# Computed mutational analysis of a nanobody against a CARD domain-containing protein

The target is a CARD domain-containing protein from *Plectus sambesii*, and the sequence shown may be one domain of it.

Target sequence: MDEINKRTLQLSTEMLVNDLLLSEAGIYAEMEAIPKINELLNQVEQKEKNESRKAAVEYLLAELQQFSNAAYHIFMDAIEKTGQKDIADKIIKEIRPNAVHLVLQEKKAKSG

Starting nanobody sequence: EVQLVESGGGLVQAGGSLRLSCVASGITDPPLYMAWYRQPPGNERDWVATINLSGTYYADSVKGRFTVSRDNAKNTLYLQMNSLEPEDTATYYCWDDDNQIWGQGTLVTVSS

Here is the predicted structure of the unmutated complex.
């Protein structure tokens, strides 16, 4: 996925590990629309059952960065669709604008 | 070759209103996530508003005064700006989040 999408996930990681609900909110069903995601979701679900929700979220966010831009958008939509509005609000209003700003500054520095 | 062209900027007195437009061309599908940013003279770009599938989101400084909307049939994003203040003076940029592309900007000057 593109650098701004990866950066948004990276900047969101601490909050998502702390607060994102997985099986409890039904997020896996909403994420099944992501192409080629089924093996990853099986692994994430096993980590949630066998280790912890936090470990499962950490694993999901690390592996999802290898997926498409569509995967990023479907994941963000899944957060909204599962009623996790406070998480979605913080990403849209604070984290995403900051990620856009940081990546643009980094591109200017590399070009210069 | 996606292009965004903003229009509708100009000089307005404090308390006045302007409506900005952003016309997208060269796209195959209407963008799902679009935003407005602004860059005050001598400052960095600041997020103003976002529109996605779930709704609209606003920076605290413009909430209640600005309204973002879109017409997907015309591939056009709008920003209605009411109760303008001198602090709203900036170049306003349209942002296509899906394609990660900026417009060229339209200047808004609010005089006291």
């Amino acid at each position: 996925m593109d650098e701004i999408n990866k950066r948004t996930l990276q900047l969101s990681t601490e909050m998502l590990v702390n607060d994102l609900l997985l099986s409890e909110a039904g997020i896996y069903a909403e994420m099944e629309a992501i192409p080629k995601i089924n093996e990853l979701l099986n692994q994430v679900e096993q980590k949630e059952k066998n280790e912890s929700r936090k470990a499962a979220v950490e694993y999901l966010l690390a592996e999802l960065q290898q997926f498409s831009n569509a995967a990023y958008h479907i994941f963000m939509d899944a957060i909204e669709k599962t009623g996790q509005k406070d998480i979605a609000d913080k990403i849209i209003k604070e984290i995403r604008p900051n990620a856009v700003h940081l990546v643009l500054q980094e591109k200017k520095a590399k070009s210069g | 070759e996606v292009q965004l062209v903003e229009s509708g900027g100009g000089l307005v007195q404090a308390g006045g209103s302007l409506r900005l437009s952003c016309v997208a061309s060269g796209i195959t599908d209407p963008p799902l996530y679009m935003a407005w940013y602004r860059q005050p003279p001598g400052n960095e770009r600041d997020w103003v508003a976002t529109i996605n599938l779930s709704g609209t989101y606003y920076a605290d400084s413009v909430k209640g005064r600005f309204t973002v909307s879109r017409d997907n049939a015309k591939n056009t994003l709008y920003l209605q700006m009411n109760s303008l203040e001198p602090e709203d003076t900036a170049t306003y940029y349209c942002w296509d989040d899906d394609n990660q592309i900026w417009g060229q900007g339209t200047l808004v000057t609010v005089s006291s």

Every structure and every statement about binding in this note comes from computation, not from laboratory measurement. Residues are numbered sequentially along each chain as shown.

## CDR2 beside E80 and I92

The first mutant carried Y57F, a change in CDR2 of the nanobody. Note on Y57F: predicted binding went down relative to the starting design, which was the best design so far. Y57 had hydrogen-bonded to the target's E80 and packed against its I92. With F57, the model no longer placed the residue with confidence. Phenylalanine keeps the aromatic ring but lacks the hydroxyl, so the loss of the polar contact with E80 probably contributed. The change was not kept.

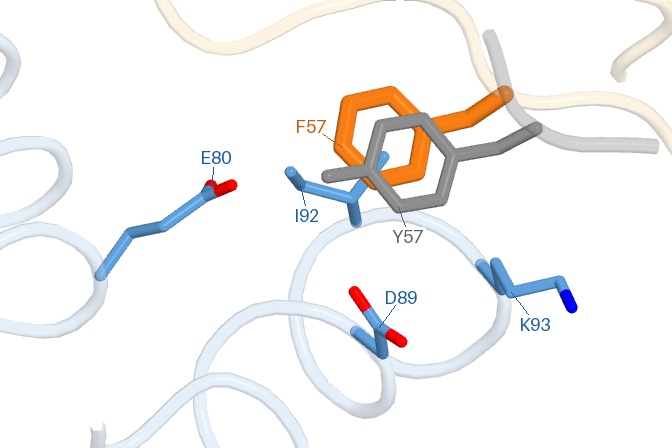
Close-up of Y57F, with the old side chain in gray, the new one in orange and target residues E80, D89, I92 and K93 in blue. These views use one predicted model apiece and draw its polar contacts as dashes; some don't hold up in repeat predictions, and the text doesn't count them.

The next mutant, S54G, also altered CDR2. The predicted effect of S54G on binding was neutral. The binder's S54 had hydrogen-bonded to E80 of the target, whereas G54, with no side chain to offer, only grazed it. Elsewhere, the binder's W95 lost its packing on V100 in the model. That the prediction held level suggests that the S54 hydrogen bond carried little weight. The best design so far kept its serine.

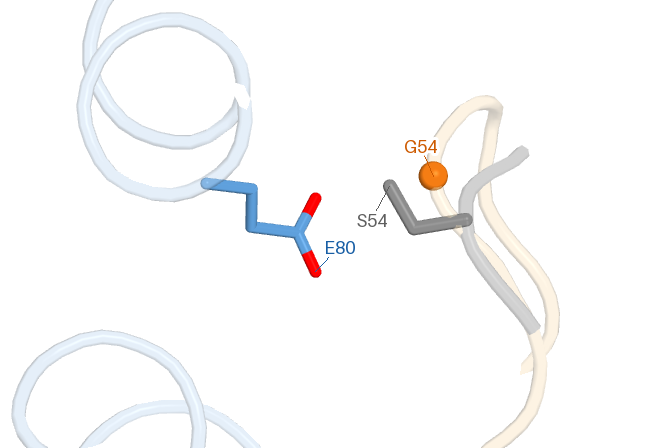
Close-up of S54G beside target residue E80.

## CDR3 and the CDR1 tyrosine

D98S replaced an acidic residue in CDR3 with a small, neutral one. Predicted binding strength for the D98S mutant seemed higher than for the best design so far. The direct contacts do not explain this, since both D98 and S98 made only slight contact with the target's H73. The visible gain lay in CDR2, where the binder's N52 now hydrogen-bonded to E80, and this may have helped. D98S was carried forward.

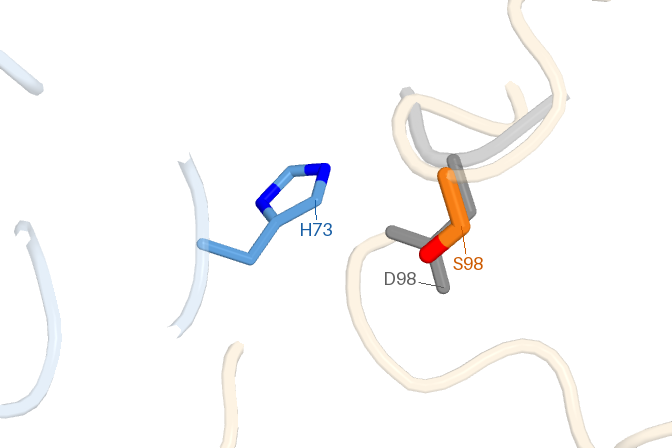
Close-up of D98S beside target residue H73.

D97Q changed the neighboring CDR3 residue. With D97Q engineered into the binder, the target was predicted to find it a much looser partner. D97 had formed a salt bridge with the target's R96, while Q97 had no confidently modelled position. Glutamine is polar but uncharged, so it cannot replace that salt bridge, which is the likeliest reason for the large drop. D97 stayed in the best design so far.

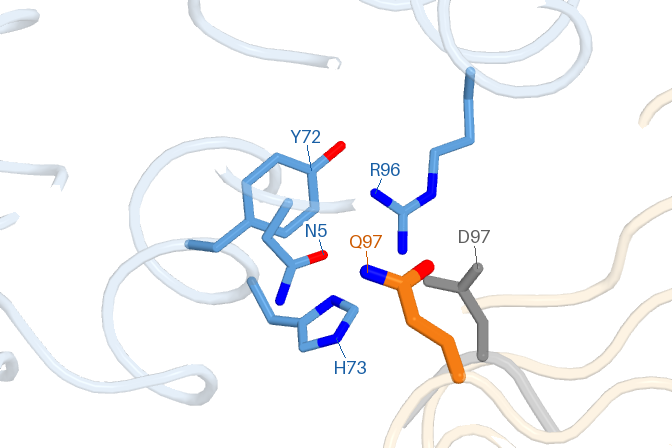
Close-up of D97Q, laid onto the earlier design's pose, with target residues N5, Y72, H73 and R96.

Q100G removed a side chain further along CDR3. When Q100G was applied, contact with the target was expected to weaken. Q100 had packed on the target's D2 and I4 and hydrogen-bonded to N5, but G100 did little more than brush D2. The binder's D97 gained packing on H73, which evidently did not compensate. Glycine has no side chain with which to make the lost contacts, a plausible cause of the decline. The change was dropped.

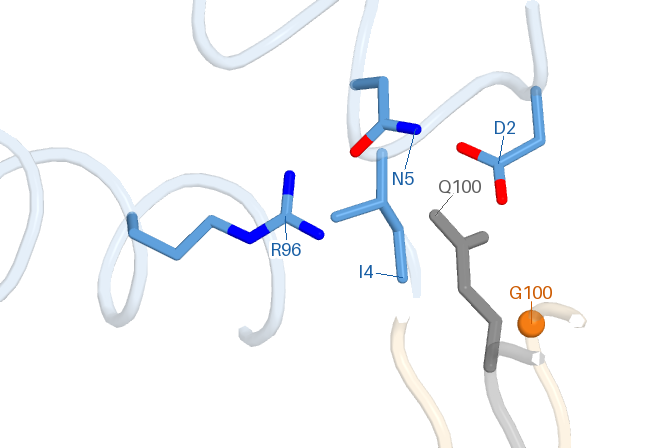
Close-up of Q100G with target residues D2, I4, N5 and R96.

The following mutant combined Y33L in CDR1 with Q100W in CDR3. Note on Y33L with Q100W: predicted binding went down sharply. Y33 had packed on the target's H73 and D77 and hydrogen-bonded to D77, and Q100 had made the contacts with D2, I4 and N5 described above. Neither replacement was placed confidently. Leucine cannot form a side-chain hydrogen bond, and tryptophan is much bulkier than glutamine; either could have done the harm, and this pair cannot separate them. Both changes were discarded.

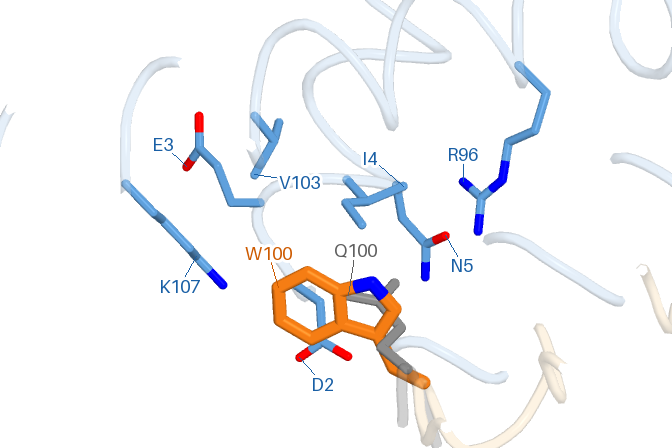
Close-up of Q100W with target residues D2, E3, I4, N5, R96, V103 and K107.

## CDR2 and CDR3 along H73, D77 and E80

G55S added a small hydroxyl-bearing side chain to CDR2. The predicted effect of G55S on binding was favorable. G55 had made no steady contact with the target, whereas S55 hydrogen-bonded to E80. The model also showed the binder's Y57 packing on D89, D60 forming a salt bridge with K93, and D97 hydrogen-bonding to H73. The new polar contact at E80 probably contributed, although the accompanying gains may matter as much. G55S joined the best design so far.

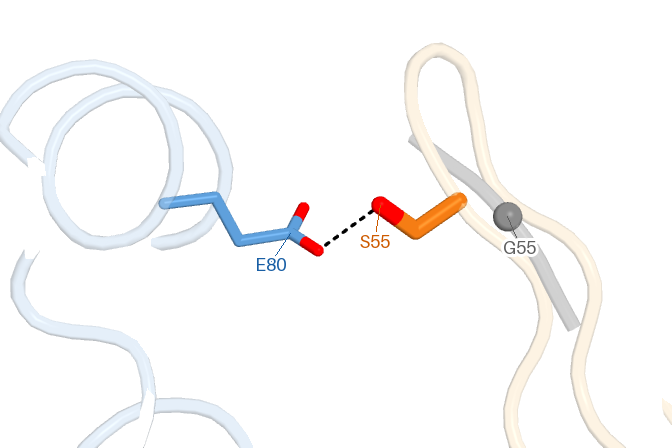
Close-up of G55S beside target residue E80.

D97Y placed an aromatic residue at the acidic CDR3 position. Predicted binding strength for the D97Y mutant seemed far lower than for the best design so far. D97 had been hydrogen-bonded to the target's H73 and salt-bridged to R96, and Y97 was not modelled with confidence. Tyrosine can hydrogen-bond but carries no negative charge to pair with R96, which fits the size of the loss. D97 was retained.

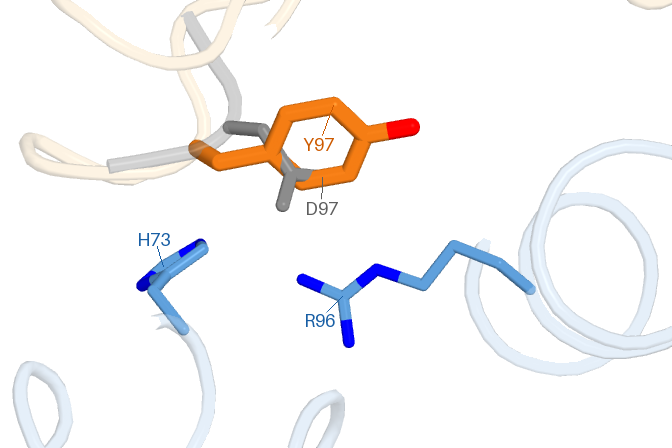
Close-up of D97Y, laid onto the earlier design's pose, with target residues H73 and R96.

S54R returned to CDR2 with a long, positively charged side chain. With S54R engineered into the binder, the target was predicted to find it an unchanged partner. S54 had only skimmed E80 and K81, while R54 formed a salt bridge with the target's D77 and packed on E80 and K81. The binder's E44 also gained a hydrogen bond to Q105. Against this, R54 sat near the like charge of K81, and the hydrogen bonds from Y33 to D77 and from D97 to H73 disappeared. These gains and costs may have canceled out. Serine remained in the best design so far.

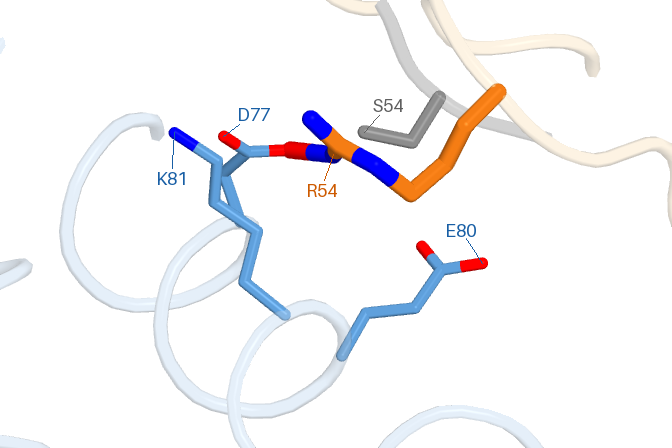
Close-up of S54R with target residues D77, E80 and K81.

N52T was another CDR2 change. When N52T was applied, contact with the target was expected to strengthen. N52 had hydrogen-bonded to E80, and T52 kept that bond while also packing on the same residue. The binder's Y33 shifted its contacts, losing its hydrogen bond to the D77 side chain but gaining one to the D77 backbone, another to E80, and packing on M76. S55 lost its hydrogen bond to E80, and Q100 its packing on D2. Threonine's methyl group may account for the added packing at position 52. The mutant became the best design so far.

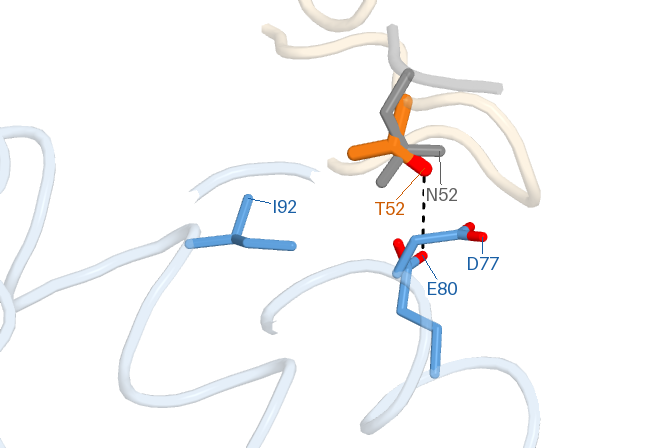
Close-up of N52T with target residues D77, E80 and I92.

T50I tested a more hydrophobic side chain nearby in CDR2. Note on T50I: predicted binding went down sharply. T50 had packed on the target's I92, yet I50 had no confident placement. Isoleucine might seem a natural match for I92, so the contacts alone do not explain the result; its greater bulk or lack of a hydroxyl may be at fault. T50 was kept.

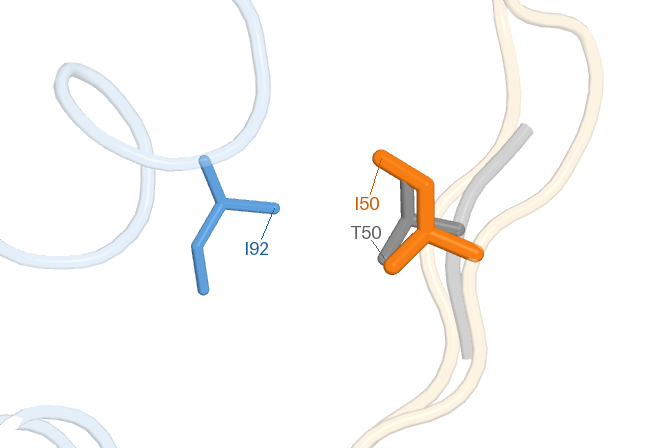
Close-up of T50I beside target residue I92.

## CDR3 with CDR1 and CDR2

W95L shortened a large aromatic residue in CDR3. The predicted effect of W95L on binding was detrimental. W95 had packed on the target's I4 and V100, whereas L95 made no steady contact with the target. The hydrogen bond from the binder's D97 to H73 was lost as well. Leucine is hydrophobic but smaller, and probably could not cover the same surface. The tryptophan stayed.

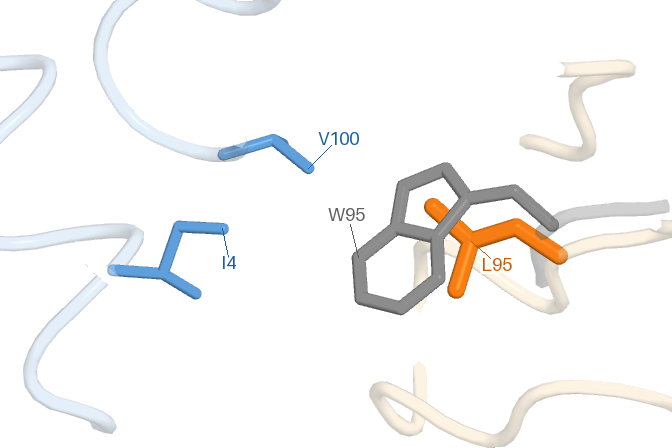
Close-up of W95L with target residues I4 and V100.

D97Y appeared again, now on the design carrying D98S, G55S and N52T. Predicted binding strength for this D97Y mutant seemed far lower than for the best design so far. Once more D97 had hydrogen-bonded to H73 and salt-bridged to R96, and once more Y97 lacked a confident position. The inference about missing negative charge therefore held in the updated design too. The change was not carried forward.

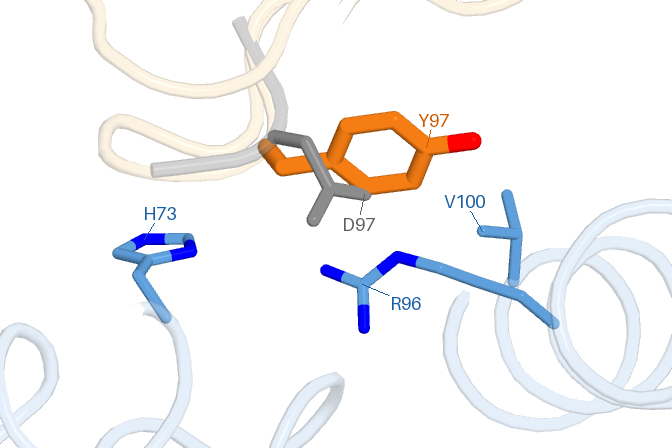
Close-up of D97Y in the updated design with target residues H73, R96 and V100.

The next mutant joined Y33K in CDR1 to S54M in CDR2. With Y33K and S54M engineered in together, the target was predicted to find the binder an unchanged partner. Y33 had packed on H73 and M76 and hydrogen-bonded to E80 and the D77 backbone; K33 merely touched I92. S54 had hydrogen-bonded to D77 and packed on E80, and M54 kept only the packing. The hydrogen bond from D97 to H73 was lost, but the binder gained hydrogen bonds from E44 to Q105, from the S98 backbone to H73 and from Q100 to D2. Those gains may have offset the losses, though the separate effects are unknown. Neither change was kept.

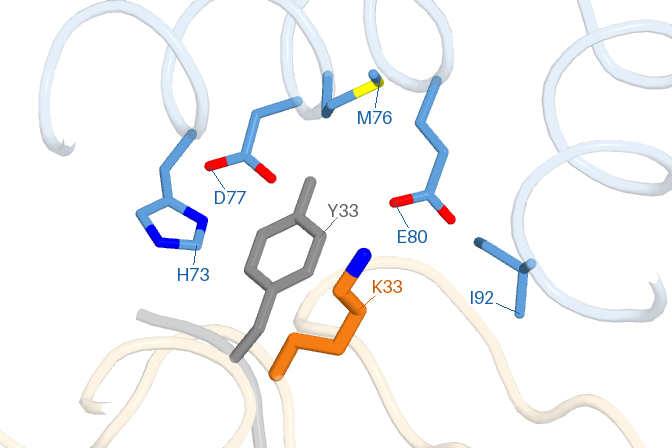
Close-up of Y33K with target residues H73, M76, D77, E80 and I92.

S98E and Q100N then changed two CDR3 positions together. When S98E and Q100N were applied, contact with the target was expected to weaken. E98 packed on H73, which S98 had scarcely reached. N100 hydrogen-bonded to D2 but gave up the packing of Q100 on I4. Y33 lost contacts with M76 and E80, and S54 its packing on E80. Asparagine's shorter side chain may explain the lost contact with I4, but the overall decline cannot be assigned to either change. The best design so far stood.

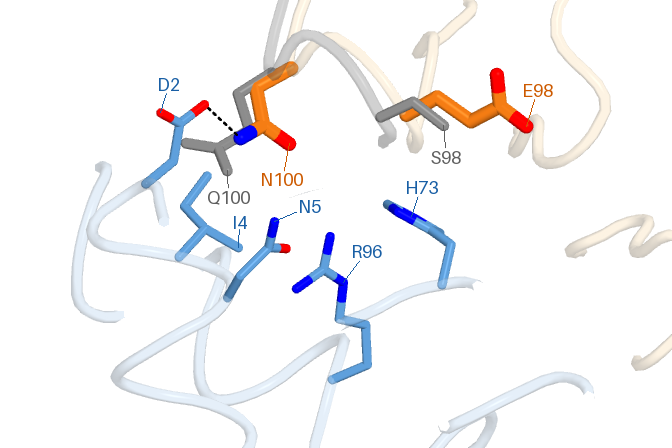
Close-up of S98E and Q100N with target residues D2, I4, N5, H73 and R96.

S98E was next paired with N99R, also in CDR3. Note on S98E with N99R: predicted binding went up. E98 again packed on H73, while neither N99 nor R99 made steady contact with the target. The binder's W102 gained packing on L104, although Y33 lost its contacts with M76, E80 and the D77 backbone. The longer side chain of E98 probably helped it reach H73, but the share owed to each change is unresolved. Both were carried forward.

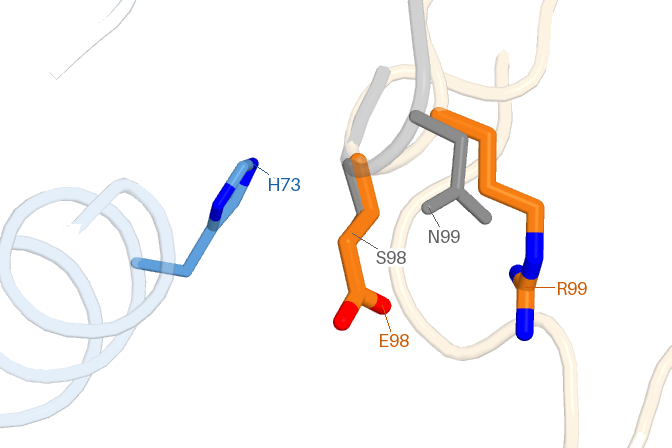
Close-up of S98E and N99R beside target residue H73.

## The final design

The best design overall combined N52T, G55S, D98E and N99R relative to the start, with serine an intermediate step at position 98. It was predicted to bind far better than the starting design, with a confidently modelled interface.

Final nanobody sequence: EVQLVESGGGLVQAGGSLRLSCVASGITDPPLYMAWYRQPPGNERDWVATITLSSTYYADSVKGRFTVSRDNAKNTLYLQMNSLEPEDTATYYCWDDERQIWGQGTLVTVSS

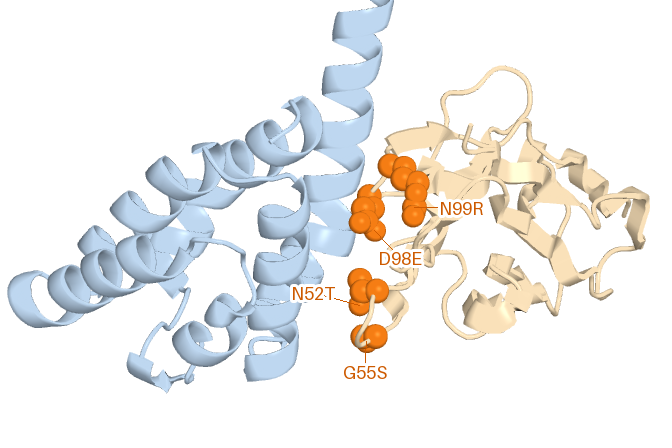
The whole final complex, with the target in pale blue, the binder in pale orange and the side chains that differ from the start as orange spheres.

## What this target wants from a binder

The predictions favored an acidic side chain at binder position 97, facing the target's R96 and H73; neutral glutamine and tyrosine both fared far worse. They also favored a large aromatic at position 95, against I4 and V100, and a tyrosine at 57, whose hydroxyl can serve E80 while its ring packs nearby. At position 50, threonine was preferred to isoleucine beside I92, a caution against assuming that more hydrophobic is better.

Small hydroxyl-bearing residues suited positions 52 and 55 near E80, although S55 had no listed contact in the final model. Position 54 was permissive: glycine and arginine changed little, as did methionine alongside Y33K. Position 33 is less certain, since lysine was tolerated in that pair while leucine appeared only in a much weaker one.

At position 100, glutamine was favored over glycine; tryptophan and asparagine were tried only in pairs that lost ground. At position 98, serine improved on aspartate, and glutamate did well with N99R but not with Q100N, so its own value remains open. Framework residues E44, W47, D60 and W102 also lined the final interface, but none was varied, so their importance is untested. The predictions therefore favor keeping the charge at 97 and the aromatics at 57 and 95, and making small polar adjustments around E80.